The starting design is a 70-residue minibinder that rests its first and third helices against a DUF721 domain-containing protein from unclassified Alphaproteobacteria. Every structure and outcome described here comes from computation, and none has been measured in an experiment.

Target sequence: MKNFKKINELFSNITKQIYKRHDNNFLIILDNWKLIVGNHLSNKSFPKKLNKDNTLIVMVDNEYLLDFQYQTENFKKKINALLESNTICKIKY

Starting binder sequence: DIENLSEEEIEDLIEYAEDLLKKSKGKSKKLEELREDLKEIISKLRSGESSPFVIFPLIITIRRIKRAMN

The two are predicted to dock like this:
Amino acid sequence: MKNFKKINELFSNITKQIYKRHDNNFLIILDNWKLIVGNHLSNKSFPKKLNKDNTLIVMVDNEYLLDFQYQTENFKKKINALLESNTICKIKY
Amino acid sequence: DIENLSEEEIEDLIEYAEDLLKKSKGKSKKLEELREDLKEIISKLRSGESSPFVIFPLIITIRRIKRAMN
Repeated sequence: MKNFKKINELFSNITKQIYKRHDNNFLIILDNWKLIVGNHLSNKSFPKKLNKDNTLIVMVDNEYLLDFQYQTENFKKKINALLESNTICKIKY
Repeated sequence: DIENLSEEEIEDLIEYAEDLLKKSKGKSKKLEELREDLKEIISKLRSGESSPFVIFPLIITIRRIKRAMN
């Protein structure tokens, strides 16, 4: 009968781990990841964190690493358009 | 740690997502699309895919459904 309290706590902890950030820009990137990289690649990657030097750390499925690398400048343009600034300077895979 | 979720923790997340599907029956096209995305993610989890590549979309989709319900 108390499984939902345990389950709610797990979800909250995972969410806090993902969203435990001082920078609103990362949350915008995370919530719009599908729009940034497209539906197919969004299933093969996730944004891990945004460093203070404005480097975005992205984890990608190794099979698709070259696809991500080739499109890095396109992704940066989409992110900065969403942020309405030239905030992201580098993406690391 | 998202990369090290136990089988019990994965089952708990599936229950959370299924409860949300039950609560999120709605009238909007946007909510219906999000619910279909969540169903697909649950199917991946039930097939044994539990990496961060599935868990991150799970969390994001749950958040989007909750926002659309309000």

On the binder's first helix, L13 and Y16 cover a hydrophobic stretch formed by target I7, L10, F11 and I14, while E8 and D12 pair with target K6. On its third helix, F53 lies against the target strands around F46 and M59, and F56, I59 and I60 meet a patch that includes target I18 and L30. Further along, R63 hydrogen-bonds to target Y19 and R67 forms a salt bridge with target D31. Each candidate carries replacements in the binder and is compared with the incumbent, the best design so far.

Applied to the starting design, E9->F, I60->L and R63->K are predicted to be detrimental to binding. No reliable pose emerges. E9 lay against target L10 and I60 against target L30. Lysine keeps the charge of R63 but may not reproduce its hydrogen bond to target Y19, although any of the three replacements could be responsible.

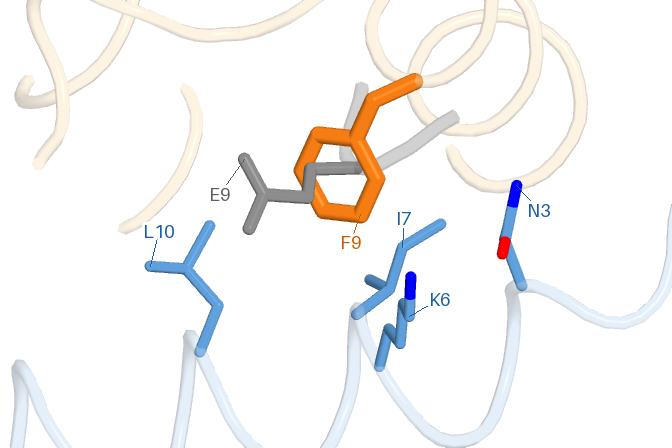
E9->F beside target N3, K6, I7 and L10, with the old side chain gray, the new one orange and target residues blue. The close-ups each come from a single predicted structure, whose polar contacts are dashed; some don't hold up in repeat predictions, and the text doesn't count them.

The short version for E15->N with Y16->Q is likely worse binding. E15 touched target I7, and Y16 spread over target I7, N8 and F11. The model cannot place this candidate with confidence, so it is unclear what the two amides do there. The starting design remains the incumbent.

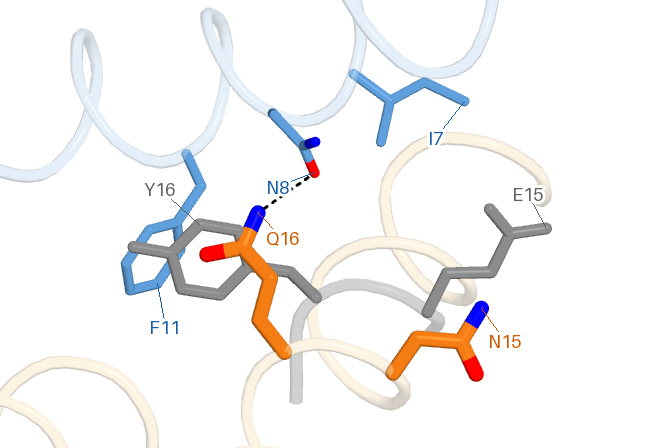
Y16->Q and E15->N near target I7, N8 and F11.

If E15->A, R63->I and R67->S are applied, predicted binding goes up. The pose shifts, and I63 gives up arginine's hydrogen bond to nestle among target F11, I14, T15 and I18. A branched hydrocarbon suits that largely nonpolar surface and plausibly contributes to the gain. A15 leaves target I7, S67 loses the salt bridge and only grazes target Y19, and binder E9 takes over from E8 in pairing with target K6. This candidate becomes the incumbent.

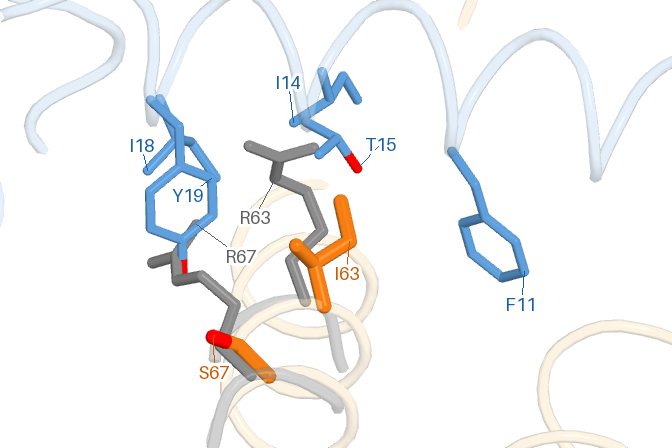
R63->I and R67->S near target F11, I14, T15, I18 and Y19, with the old binder laid onto the new pose.

The combination D1->Q, F53->M and F56->E appears strongly detrimental in the prediction, which yields no dependable pose. D1 hardly met the target, but F53 covered target S45, M59, V60 and D61, and F56 sat among target I14, F46, K48 and M59. Both rings go at once, and burying a carboxylate beside those hydrophobic side chains is probably costly.

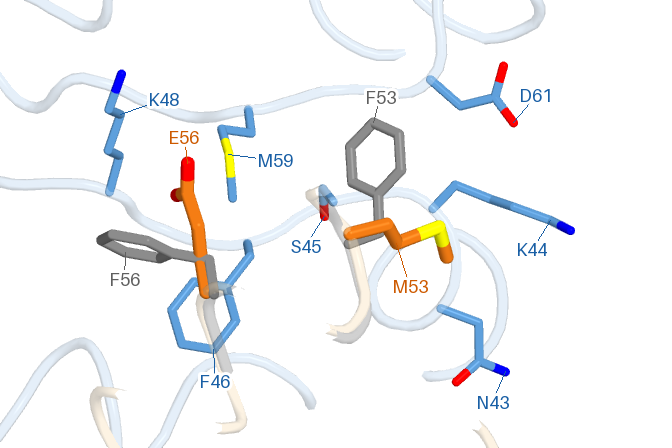
F56->E and F53->M, laid onto the earlier pose, near target F46, K48, M59 and D61.

Applied to the incumbent, F56->L and P57->R are predicted to be very harmful to binding. Both original residues touched target F46, and the candidate has no convincing pose. Leucine keeps a hydrophobic side chain, whereas arginine swaps a compact ring for a long cation, the more drastic chemical change.

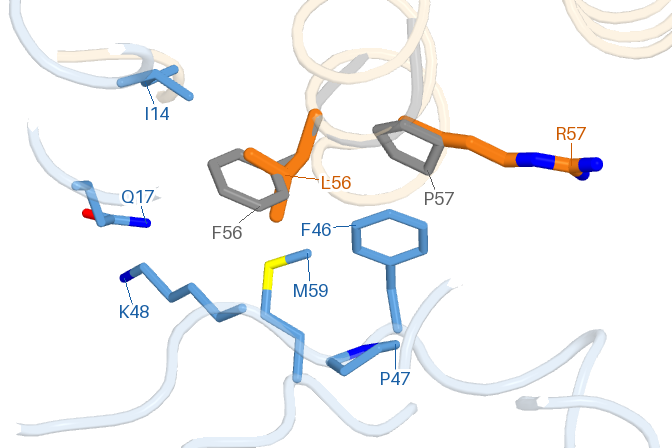
F56->L and P57->R, laid onto the earlier pose, near target I14, F46, K48 and M59.

For I2->V with P57->R, the short version is likely much worse binding. Again the docking is uncertain. I2 only brushed target L10 and I14, so suspicion falls on the replacement shared with the previous candidate, which takes proline away from target F46.

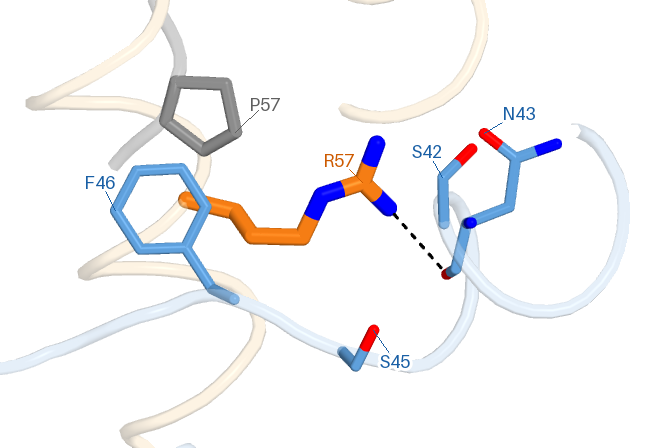
P57->R beside target S42, N43, S45 and F46.

With N4->A and E9->Y, predicted binding goes down. Y9 hydrogen-bonds to target K6 and also touches target I7 and L10, but it cannot keep glutamate's salt bridge. A4 loses the backbone hydrogen bond that N4 made with target K6. The first helix gains contact with target F4 and I7, while binder I60 and I63 slip off target I18 and I14, respectively. The new contacts seem not to repay these losses.

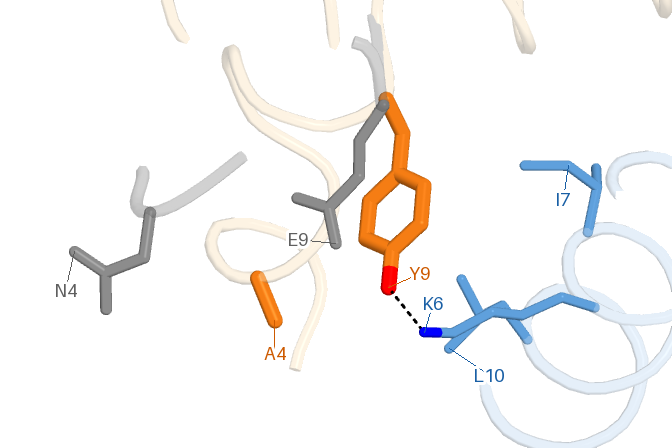
E9->Y and N4->A near target K6, I7 and L10, with the old binder laid onto the new pose.

Together, I2->A, L13->E and P57->G appear highly detrimental to modelled binding, and no trustworthy pose results. Position 2 had little contact to lose. Glutamate, however, brings charge to where L13 met target I7 and F11, and glycine removes the ring that rested on target F46 and may loosen the helix.

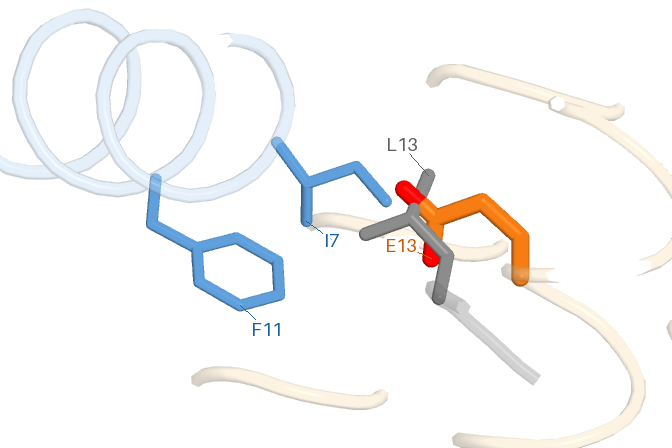
L13->E beside target I7 and F11.

The replacements L5->Y, E8->Y and R64->I are predicted to be severely detrimental. The model finds no secure placement. L5 touched target L10 and E8 hydrogen-bonded to target N3, so two bulky rings may crowd this end. Isoleucine also cannot do the double job of R64, which leaned on target L27 while pairing with target D31.

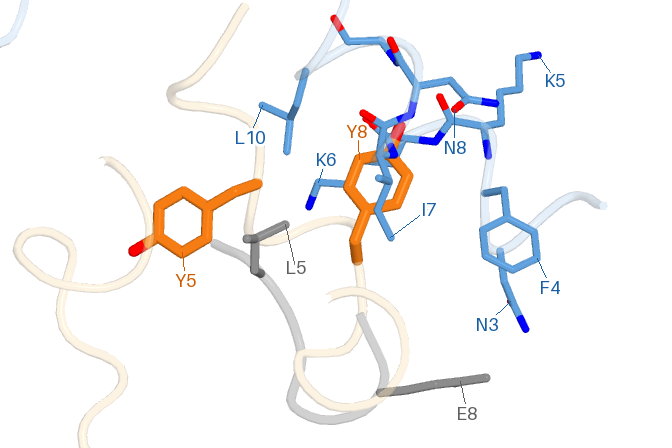
E8->Y and L5->Y, laid onto the earlier pose, along target N3 through L10.

The short version for F56->L with S67->R is likely better binding. L56 keeps the contacts with target F46, K48 and M59, giving up target I14. The restored R67 now lies against target Y19, which serine scarcely reached; a long cationic side chain is a good partner for an aromatic ring. Both replacements are carried forward, and the acceptance of leucine here points further to P57->R in their earlier pairing.

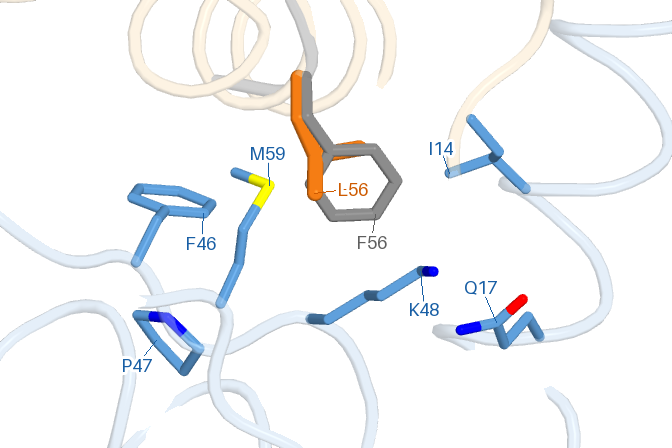
F56->L near target I14, F46, K48 and M59.

If I2->V and Y16->N are applied, binding is expected to rise. V2 settles on target L10, where its predecessor had been making only a glancing contact with target M59. N16 touches target M1 in place of tyrosine's contact with target F11. Binder E8 and E9 now meet target F4, and D12 hydrogen-bonds to the backbone of target K2. Removing the large ring may let the target's N-terminal segment lie closer. This candidate is the new incumbent.

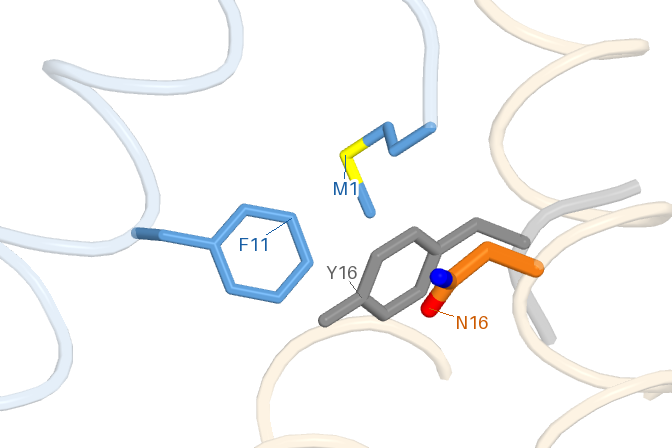
Y16->N near target M1 and F11.

The set L13->F, P57->F and R67->L appears very damaging to predicted binding. The original residues met target I7 and F11, target F46, and target Y19, respectively, and the candidate cannot be docked reliably. All three newcomers are hydrophobic, which suggests that size and shape matter as well as polarity.

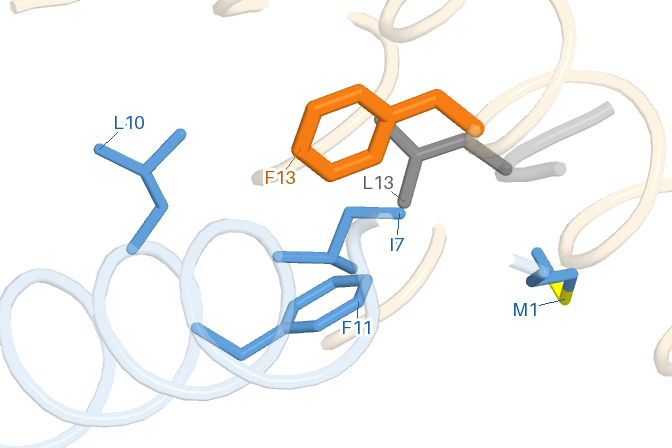
L13->F near target M1, I7, L10 and F11.

Applied to the incumbent, L5->I, E9->L and F53->I are predicted to be strongly detrimental, leaving no credible pose. L5 lay on target K6, and E9 on target F4 and I7. F53 spanned target K44, S45 and M59 through D61, a broad surface that a flat ring probably covers better than isoleucine can.

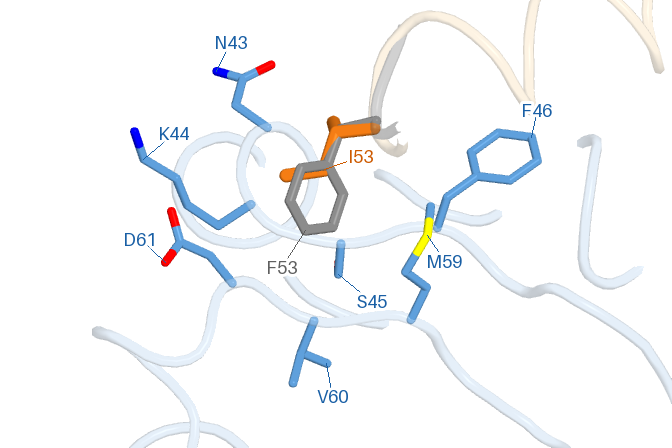
F53->I, laid onto the earlier pose, near target K44, S45, M59, V60 and D61.

For V2->W, N4->E and I63->V, the short version is likely far worse binding. W2 moves from target L10 to target M59, and E4 loses the backbone hydrogen bond to target K6. The shorter V63 keeps target F11 and T15 but trades target I14 for Y19, while binder D12 stops packing against target K2. Small losses at both ends of the interface may add up.

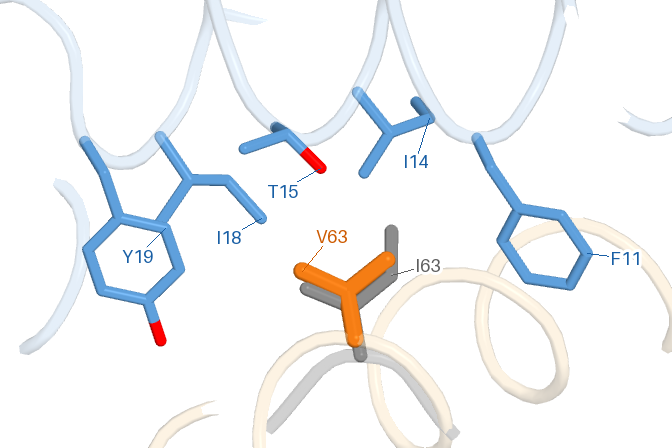
I63->V near target F11, I14, T15, I18 and Y19.

With D12->F and R67->Y, predicted binding stays about flat. F12 covers target F4 and I7 but gives up aspartate's contacts with target M1 and K2, including the backbone hydrogen bond. Y67 rests on target Y19 as arginine did, and binder I63 now reaches it too, while E8 and E9 leave target F4 and N16 leaves target M1. Gains and losses seem to cancel, and the incumbent stays.

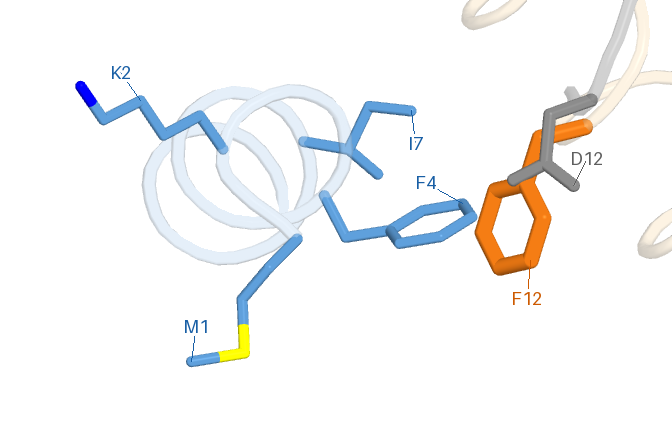
D12->F near target M1, K2, F4 and I7.

The pair N16->Y and P57->R appears sharply detrimental to computed binding. Y16 touches target M1 and regains target F11, but binder V2 leaves target L10, and E8 and E9 leave target F4. R57 abandons target F46 and comes close to target K34, another positive charge. A new salt bridge from binder E40 to that lysine evidently does not compensate.

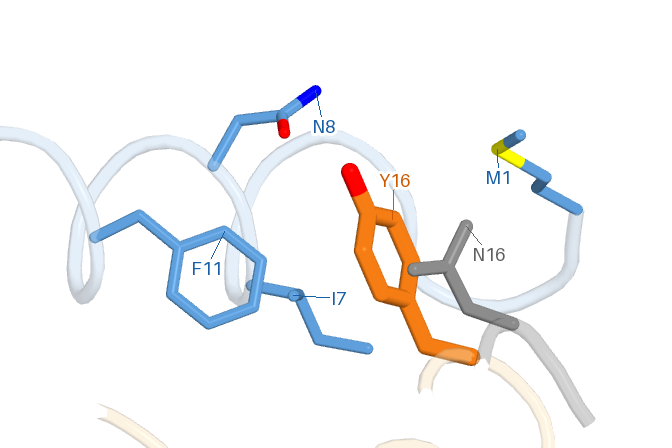
N16->Y near target M1, I7, N8 and F11.

Applied together, A15->F and P57->R are predicted to weaken binding greatly. Neither alanine nor phenylalanine at position 15 makes lasting contact with the target. R57 hydrogen-bonds to target N43, but again leaves target F46 and approaches target K34, and binder E8 loses its salt bridge with target K2. Lost packing and charge repulsion are the likely costs.

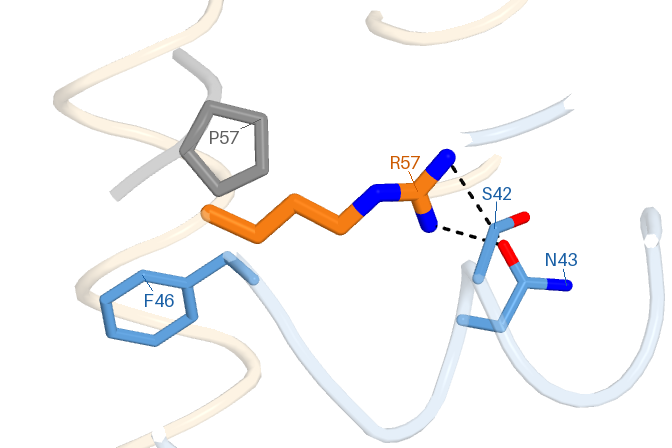
P57->R near target S42, N43 and F46.

The short version for P52->K, L56->R and P57->R is likely much worse binding. K52 loses proline's contact with target M59. R56 keeps target F46 and hydrogen-bonds to target Q17, but lets go of target K48 and M59. R57 once more reaches target N43 and sits near target K34. Three added cations seem ill suited to a hydrophobic patch bordered by lysines.

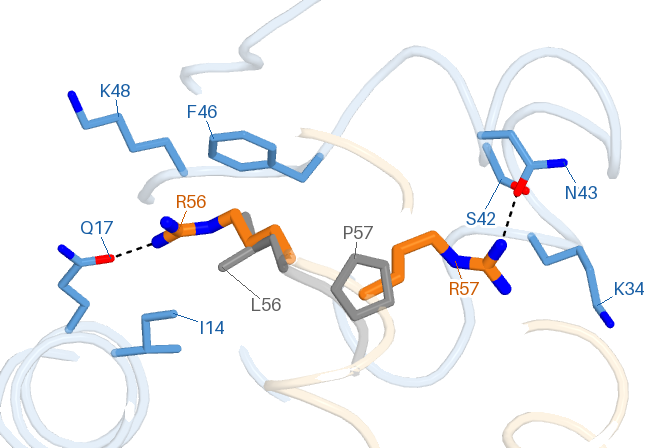
L56->R and P57->R near target Q17, K34, N43, F46 and K48.

The best design is therefore the incumbent established by I2->V and Y16->N. It also carries E15->A, F56->L and R63->I, with position 67 back at arginine. Its modelled interface is confident, and it is predicted to bind far better than the starting design.

Final binder sequence: DVENLSEEEIEDLIANAEDLLKKSKGKSKKLEELREDLKEIISKLRSGESSPFVILPLIITIIRIKRAMN

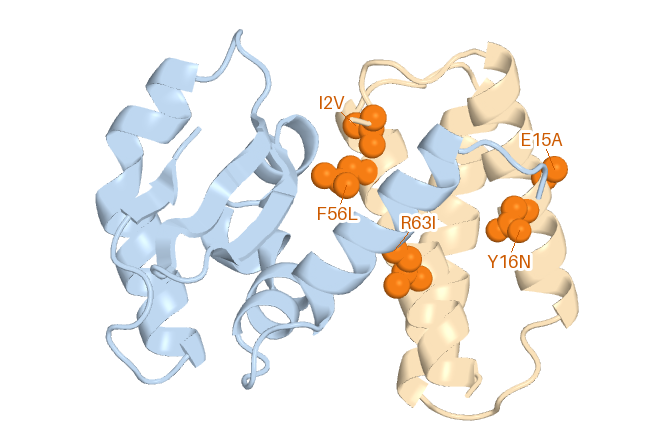
The final complex, with the target pale blue, the binder pale orange and side chains that differ from the start as orange spheres.

Because the replacements always came in groups, the preferences at single positions are inferences. The predictions favor a hydrophobic core of well-fitted aliphatic side chains, with binder L13, I59, I60, I62 and I63 covering the target surface around I7, F11, I14 and I18. Against the target strands around F46 and M59, they favor a phenylalanine at 53, a leucine at 56 and the compact prolines at 52 and 57.

At the edges, the predictions favor polar partners: binder N4 for target K6, acidic E8, E9 and D12 with a small N16 along the target's N-terminal segment, and K30 and R64 for target D31. Arginine at 67 suits target Y19, and tyrosine appears tolerated there, as does phenylalanine at 12. The changes to avoid are charge at 13 or 56, hydrophobic substitutes for E9, loss of the ring at 53, and replacement of P57, especially by an arginine that brings positive charge toward target K34.